User: The target is a Fis family transcriptional regulator: MSERHLPPHEVVRAWRQRQLPHPSPPALLDLFERGFQALWRRGRSALGEVTLVVILERVLQRVVQAHPHLSALAVTSEGLRFEGLHPVVAELDPERLEESLVVLVEEWLRVLGALTGEVLSAALREELLAVERPAVEGTRHPR

The starting minibinder is: SDDEDEEEFRELLAFLRALKQAGLMDDEEVMEVIREFQRARRRGRRAARAAFVRFVRRALRRVFR

This is the structural model for those sequences.
Amino acid sequence: MSERHLPPHEVVRAWRQRQLPHPSPPALLDLFERGFQALWRRGRSALGEVTLVVILERVLQRVVQAHPHLSALAVTSEGLRFEGLHPVVAELDPERLEESLVVLVEEWLRVLGALTGEVLSAALREELLAVERPAVEGTRHPR
Amino acid sequence: SDDEDEEEFRELLAFLRALKQAGLMDDEEVMEVIREFQRARRRGRRAARAAFVRFVRRALRRVFR
Repeated sequence: MSERHLPPHEVVRAWRQRQLPHPSPPALLDLFERGFQALWRRGRSALGEVTLVVILERVLQRVVQAHPHLSALAVTSEGLRFEGLHPVVAELDPERLEESLVVLVEEWLRVLGALTGEVLSAALREELLAVERPAVEGTRHPR
Repeated sequence: SDDEDEEEFRELLAFLRALKQAGLMDDEEVMEVIREFQRARRRGRRAARAAFVRFVRRALRRVFR
């Protein structure tokens, strides 16, 4: 697959284009939460938790400067936690929300790529591209 | 425990390997970081973790400038 050498913005664009074009804000958060978790697990297996926490804290700090609502996200030893964003997501412009999450994923991939000489980049991109859109809303059995 | 200290050391080695592959560190720099971490580890787990975190932050300055 030729996508292993694509720059982060093209990888995220390709990933996003495989999803529903106009997800509800909760579906958008679920998609990106699952994407971040896949990237977290792959990065942790290669670089370790201490390294990833420090890196992600710095990446989030930089992105928050332009996208302040992302300060509601929390970096933990288990990855990026989205719980703080859910209560306010309906008040956010869906396009601005998506833009901010795309920027965050792009920066995450860019920084990890730079720090590893792009050695890990192909594996990270494959993990992201494998994340499927959420199941059609209403298909999960509630309870 | 000593298991947590060994895991942190393996994490440091994995990160150093990545930085060397990226051309961001040479062998002498890698060895100096290892020595620094091992000195900190003799002082305790908290000191070792602090040394590791400081090193990762230092490496990040090369990416964010």

Where do they meet?

Expert: Binder helix 1 lies against target G48 to T51, T116 and V119. Helix 3 and the tail cover a largely nonpolar surface including target V50, V54, I55, V111 and L115. All structures and outcomes here are computed predictions, untested by experiment. Each design is compared with the best so far, called the reference.

User: Would R49->M in the binder likely compromise its hold?

Expert: Yes, likely severely. In helix 3, R49 rests against target V50. Methionine keeps a long side chain but drops the charge, and the binder has no reliable placement. That contact alone doesn't explain why.

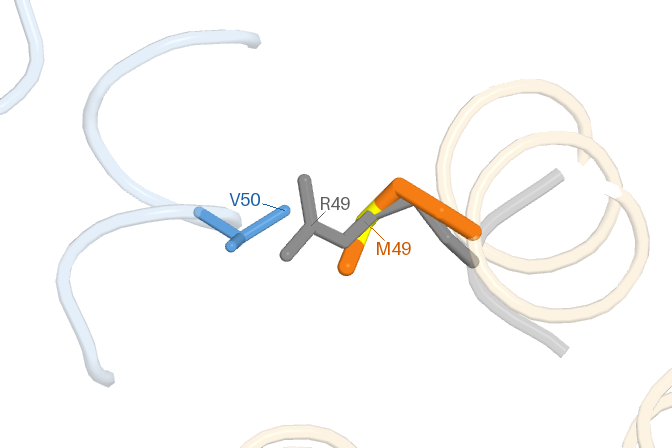
R49->M beside target V50, with the old side chain gray, the new one orange and the target blue. These views use one predicted model apiece and draw its polar contacts as dashes; some don't hold up in repeat predictions, and the text doesn't count them.

User: After A18->D and A22->F, does predicted binding go down?

Expert: Yes, sharply. Both helix 1 alanines sit against target T116, and no dependable pose remains. Charge or bulk may fit poorly there, but their effects can't be separated.

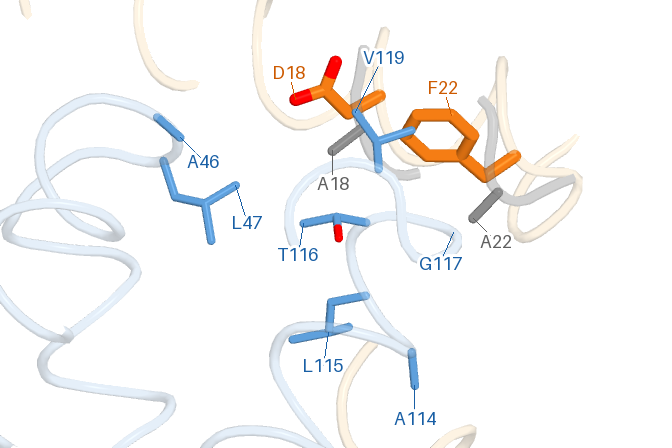
A18->D and A22->F near target L47, L115, T116 and V119.

User: Are Q21->M and V56->Y likely to make the binder stickier?

Expert: No, likely far less sticky. Binder Q21 meets target V119, while V56 nestles against target T51 and V54. Docking becomes uncertain, perhaps through crowding by tyrosine, though methionine may contribute.

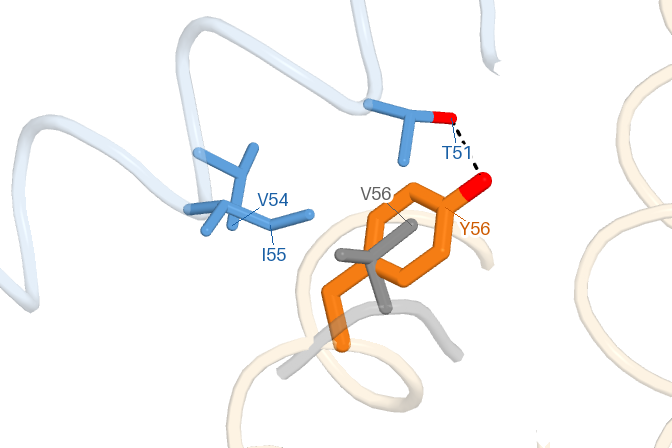
V56->Y beside target T51, V54 and I55.

User: True or false: R49->N with F52->Y would boost affinity.

Expert: False; predicted affinity falls steeply. Both original residues lean on target V50, and the variant finds no convincing position. A shorter side chain and an added hydroxyl may suit that valine poorly.

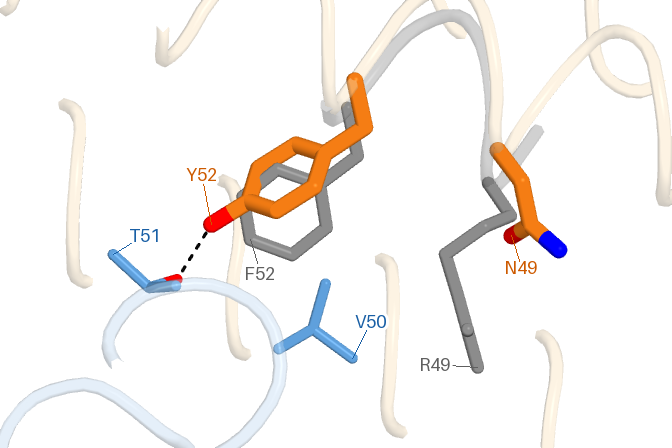
R49->N and F52->Y near target V50 and T51.

User: Would A22->K likely compromise the hold?

Expert: Yes, likely badly. A long, charged side chain replaces the methyl against target T116, leaving the pose unresolved. This suggests little room at position 22.

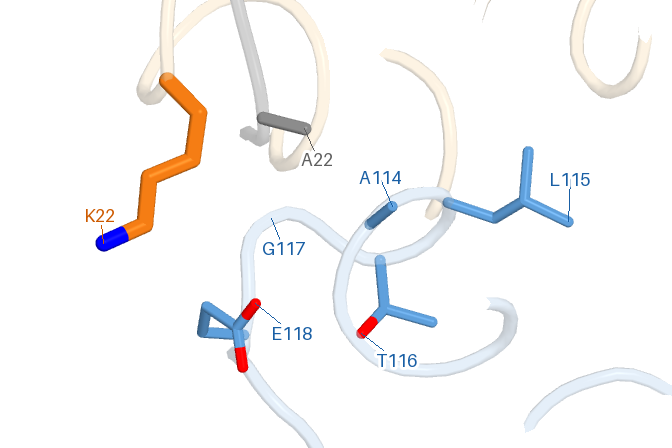
A22->K beside target A114 to E118.

User: After E11->N, does predicted binding go down?

Expert: No, it rises greatly, and this becomes the reference. In helix 1, E11 contacts target G48 and hydrogen bonds to the backbone of target E49 and V50. N11 only grazes target L47 and G48. Those lighter contacts don't explain the gain, though removing a negative charge near target E49 might help.

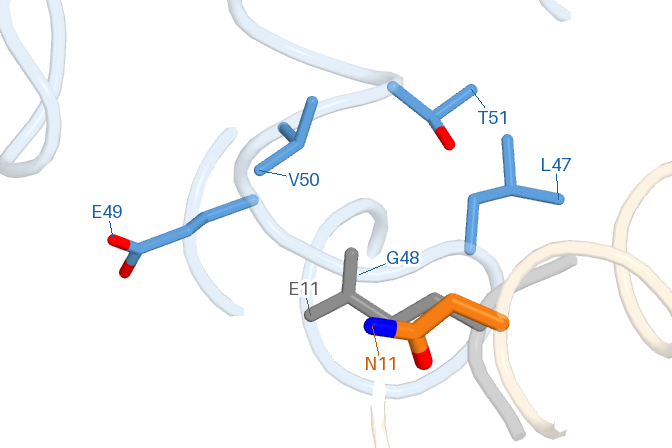
E11->N beside target L47 to T51.

User: Are N11->Y and F15->S likely to make it stickier?

Expert: No, likely much less sticky. Y11 trades light contact for packing against target A46, L47, T116 and V119. Where F15 meets target T51, S15 contacts target L115 and hydrogen bonds to its backbone. Binder R49 also leaves target V50, suggesting that the binder shifts into a poorer arrangement.

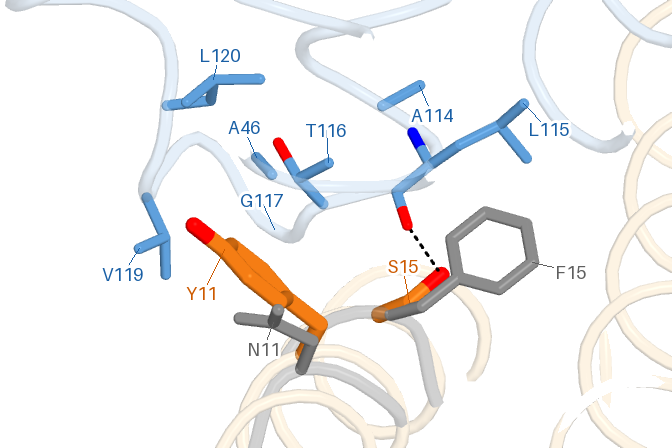
N11->Y and F15->S near target A46, L115, T116 and V119, with the old binder laid onto the new pose.

User: True or false: R49->E with F64->Q would boost affinity.

Expert: False; expected affinity plunges. R49 touches target V50, and F64, in the tail, lies against target R58, V59, R62 and V111. No trustworthy pose survives; the charge reversal, the lost ring or both could be responsible.

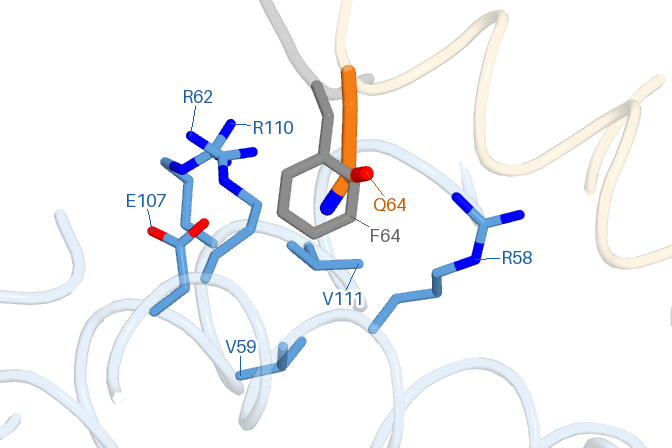
F64->Q among target R58, V59, R62 and V111.

User: Would L24->I and V53->Q likely compromise the hold?

Expert: Yes, probably by a lot. Loop residue L24 covers target L115, and V53 in helix 3 covers target V54. Placement becomes unreliable, possibly because altered branching or a polar amide disrupts these nonpolar contacts.

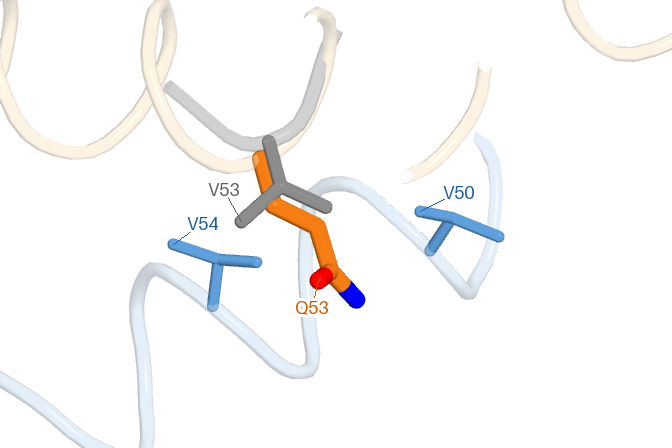
V53->Q near target V50 and V54.

User: After L24->E and A59->F, does predicted binding drop?

Expert: Yes, heavily. Binder L24 rests on target L115, which A59 just brushes. The variant has no clear pose, and that leucine may tolerate nearby charge or bulk poorly.

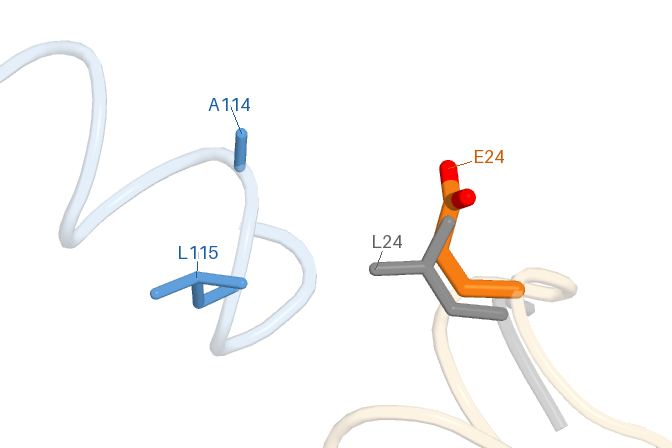
L24->E beside target A114 and L115.

User: Are Q21->E and R57->T likely to make it stickier?

Expert: No, likely far less sticky. E21 loosens the contact with target V119. Binder R57 skims target V54 and E57, whereas T57 hydrogen bonds to target R58. Binder F15 and L60 gain target L115, and F52 gains target T51, but L60 loses target V54. Added contacts evidently need not improve a design.

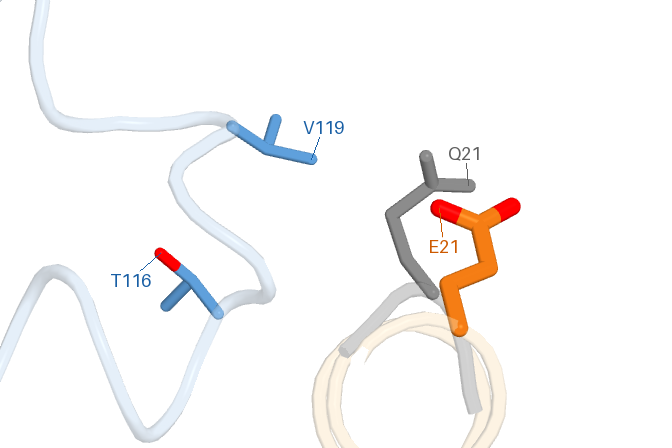
Q21->E near target T116 and V119.

User: True or false: A22->M with A59->E would boost affinity.

Expert: False; modelled affinity is much lower. A22 adjoins target T116, A59 grazes target L115, and replacing them leaves docking uncertain. This fits limited room at position 22, though glutamate may also hurt.

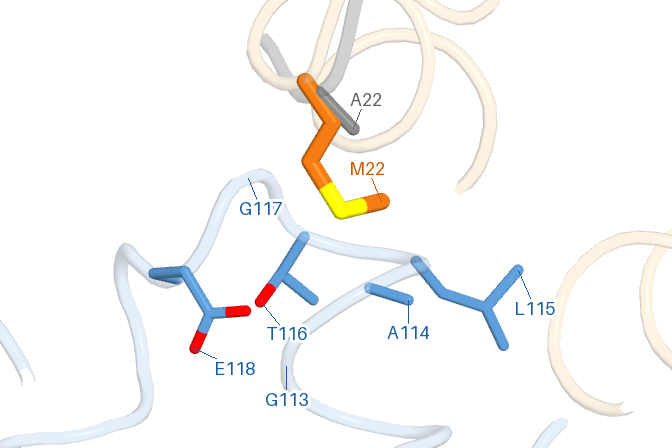
A22->M near target G113 to E118, with the variant laid onto the earlier design's pose.

User: Would A14->L and R65->Y likely compromise the hold?

Expert: Yes, likely severely. In helix 1, A14 lightly touches target A46 and L47, while L14 presses against A46. Neither tail residue at position 65 makes lasting target contact. The contacts leave this loss unexplained.

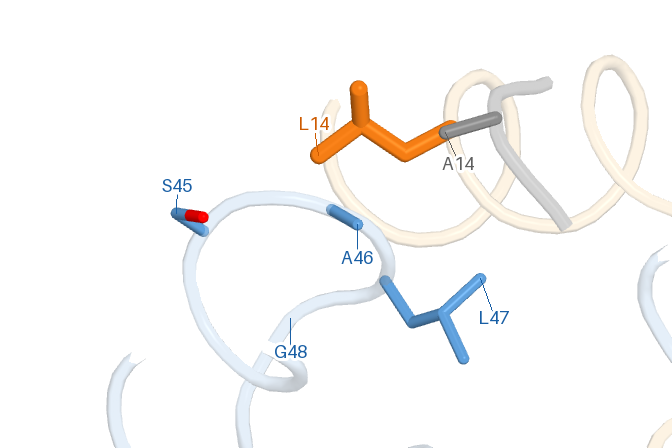
A14->L beside target S45 to G48.

User: After L24->M, does predicted binding go down?

Expert: Yes, a long way. L24 sits against target L115, whereas M24 only brushes target A114. Both are nonpolar, so leucine's shape probably matters.

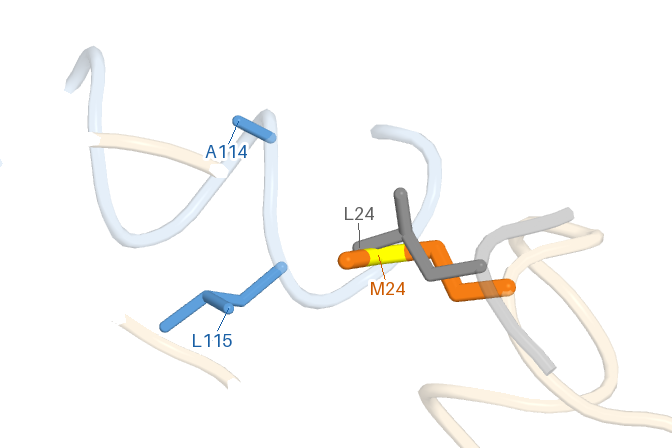
L24->M beside target A114 and L115.

User: Are A18->L and F52->V likely to make it stickier?

Expert: Yes, likely stickier, and both join N11 in the reference. L18 keeps target T116 and reaches V119, V52 retains target V50, and binder F15 gains target L47. Leucine's longer nonpolar reach may help, but neither substitution is tested alone.

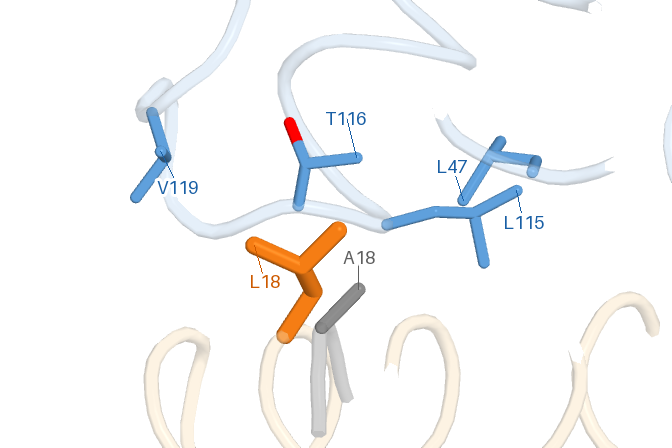
A18->L among target L47, L115, T116 and V119.

User: True or false: V56->T with F64->Y would boost affinity.

Expert: True, predicted affinity rises, and both are kept. T56, similar to valine in size, retains target T51 and V54 and adds I55. Y64 keeps target R58, R62 and V111, loses V59, and packs against and hydrogen bonds to target E107. Its hydroxyl plausibly suits this charged edge, though either substitution could supply the gain.

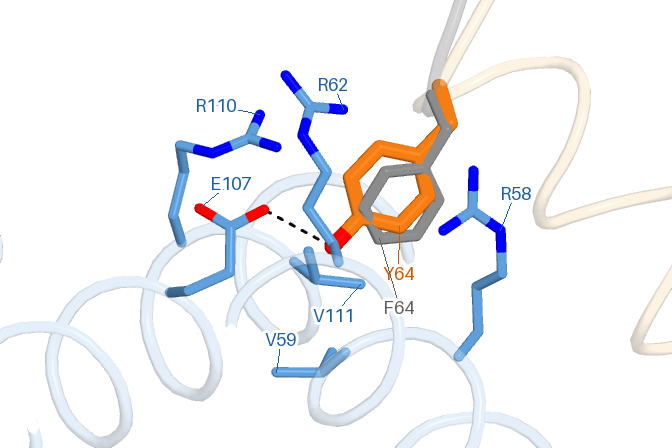
F64->Y among target R58, R62, E107 and V111.

User: Which design is best overall?

Expert: The one carrying E11->N, A18->L, F52->V, V56->T and F64->Y, with a confidently modelled interface and far better predicted binding than the start: SDDEDEEEFRNLLAFLRLLKQAGLMDDEEVMEVIREFQRARRRGRRAARAAVVRFTRRALRRVYR

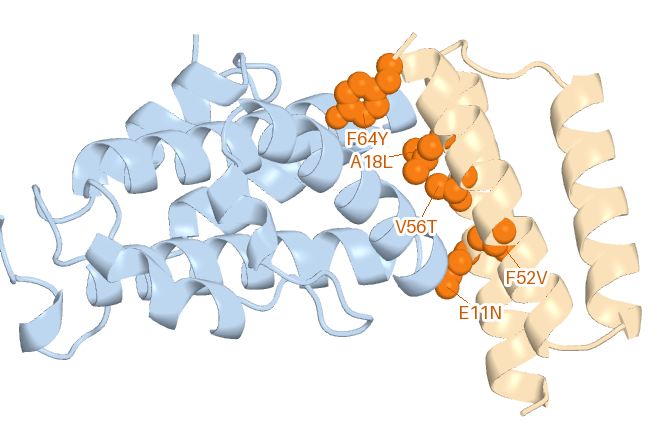
The final complex, with the target pale blue, the binder pale orange and side chains that differ from the start as orange spheres.

User: What does this target want from a binder?

Expert: The predictions favor a nonpolar core. Binder F15, L18, L19 and L24 cover target L47, T51, L115, T116 and V119, while binder V52, V53, L60 and V63 cover target V50, V54, I55, V111 and A114. They also favor neutral asparagine at 11 and, as a pair, compact threonine at 56 with tyrosine at 64 reaching target E107.

They favor keeping arginine at 49, alanine at 22 and leucine at 24, where even single substitutions are very costly. Charge at 18, bulk at 56 or 59, a polar residue at 53, and losing the ring at 15 or 64 also look best avoided, though that evidence comes only from combined substitutions.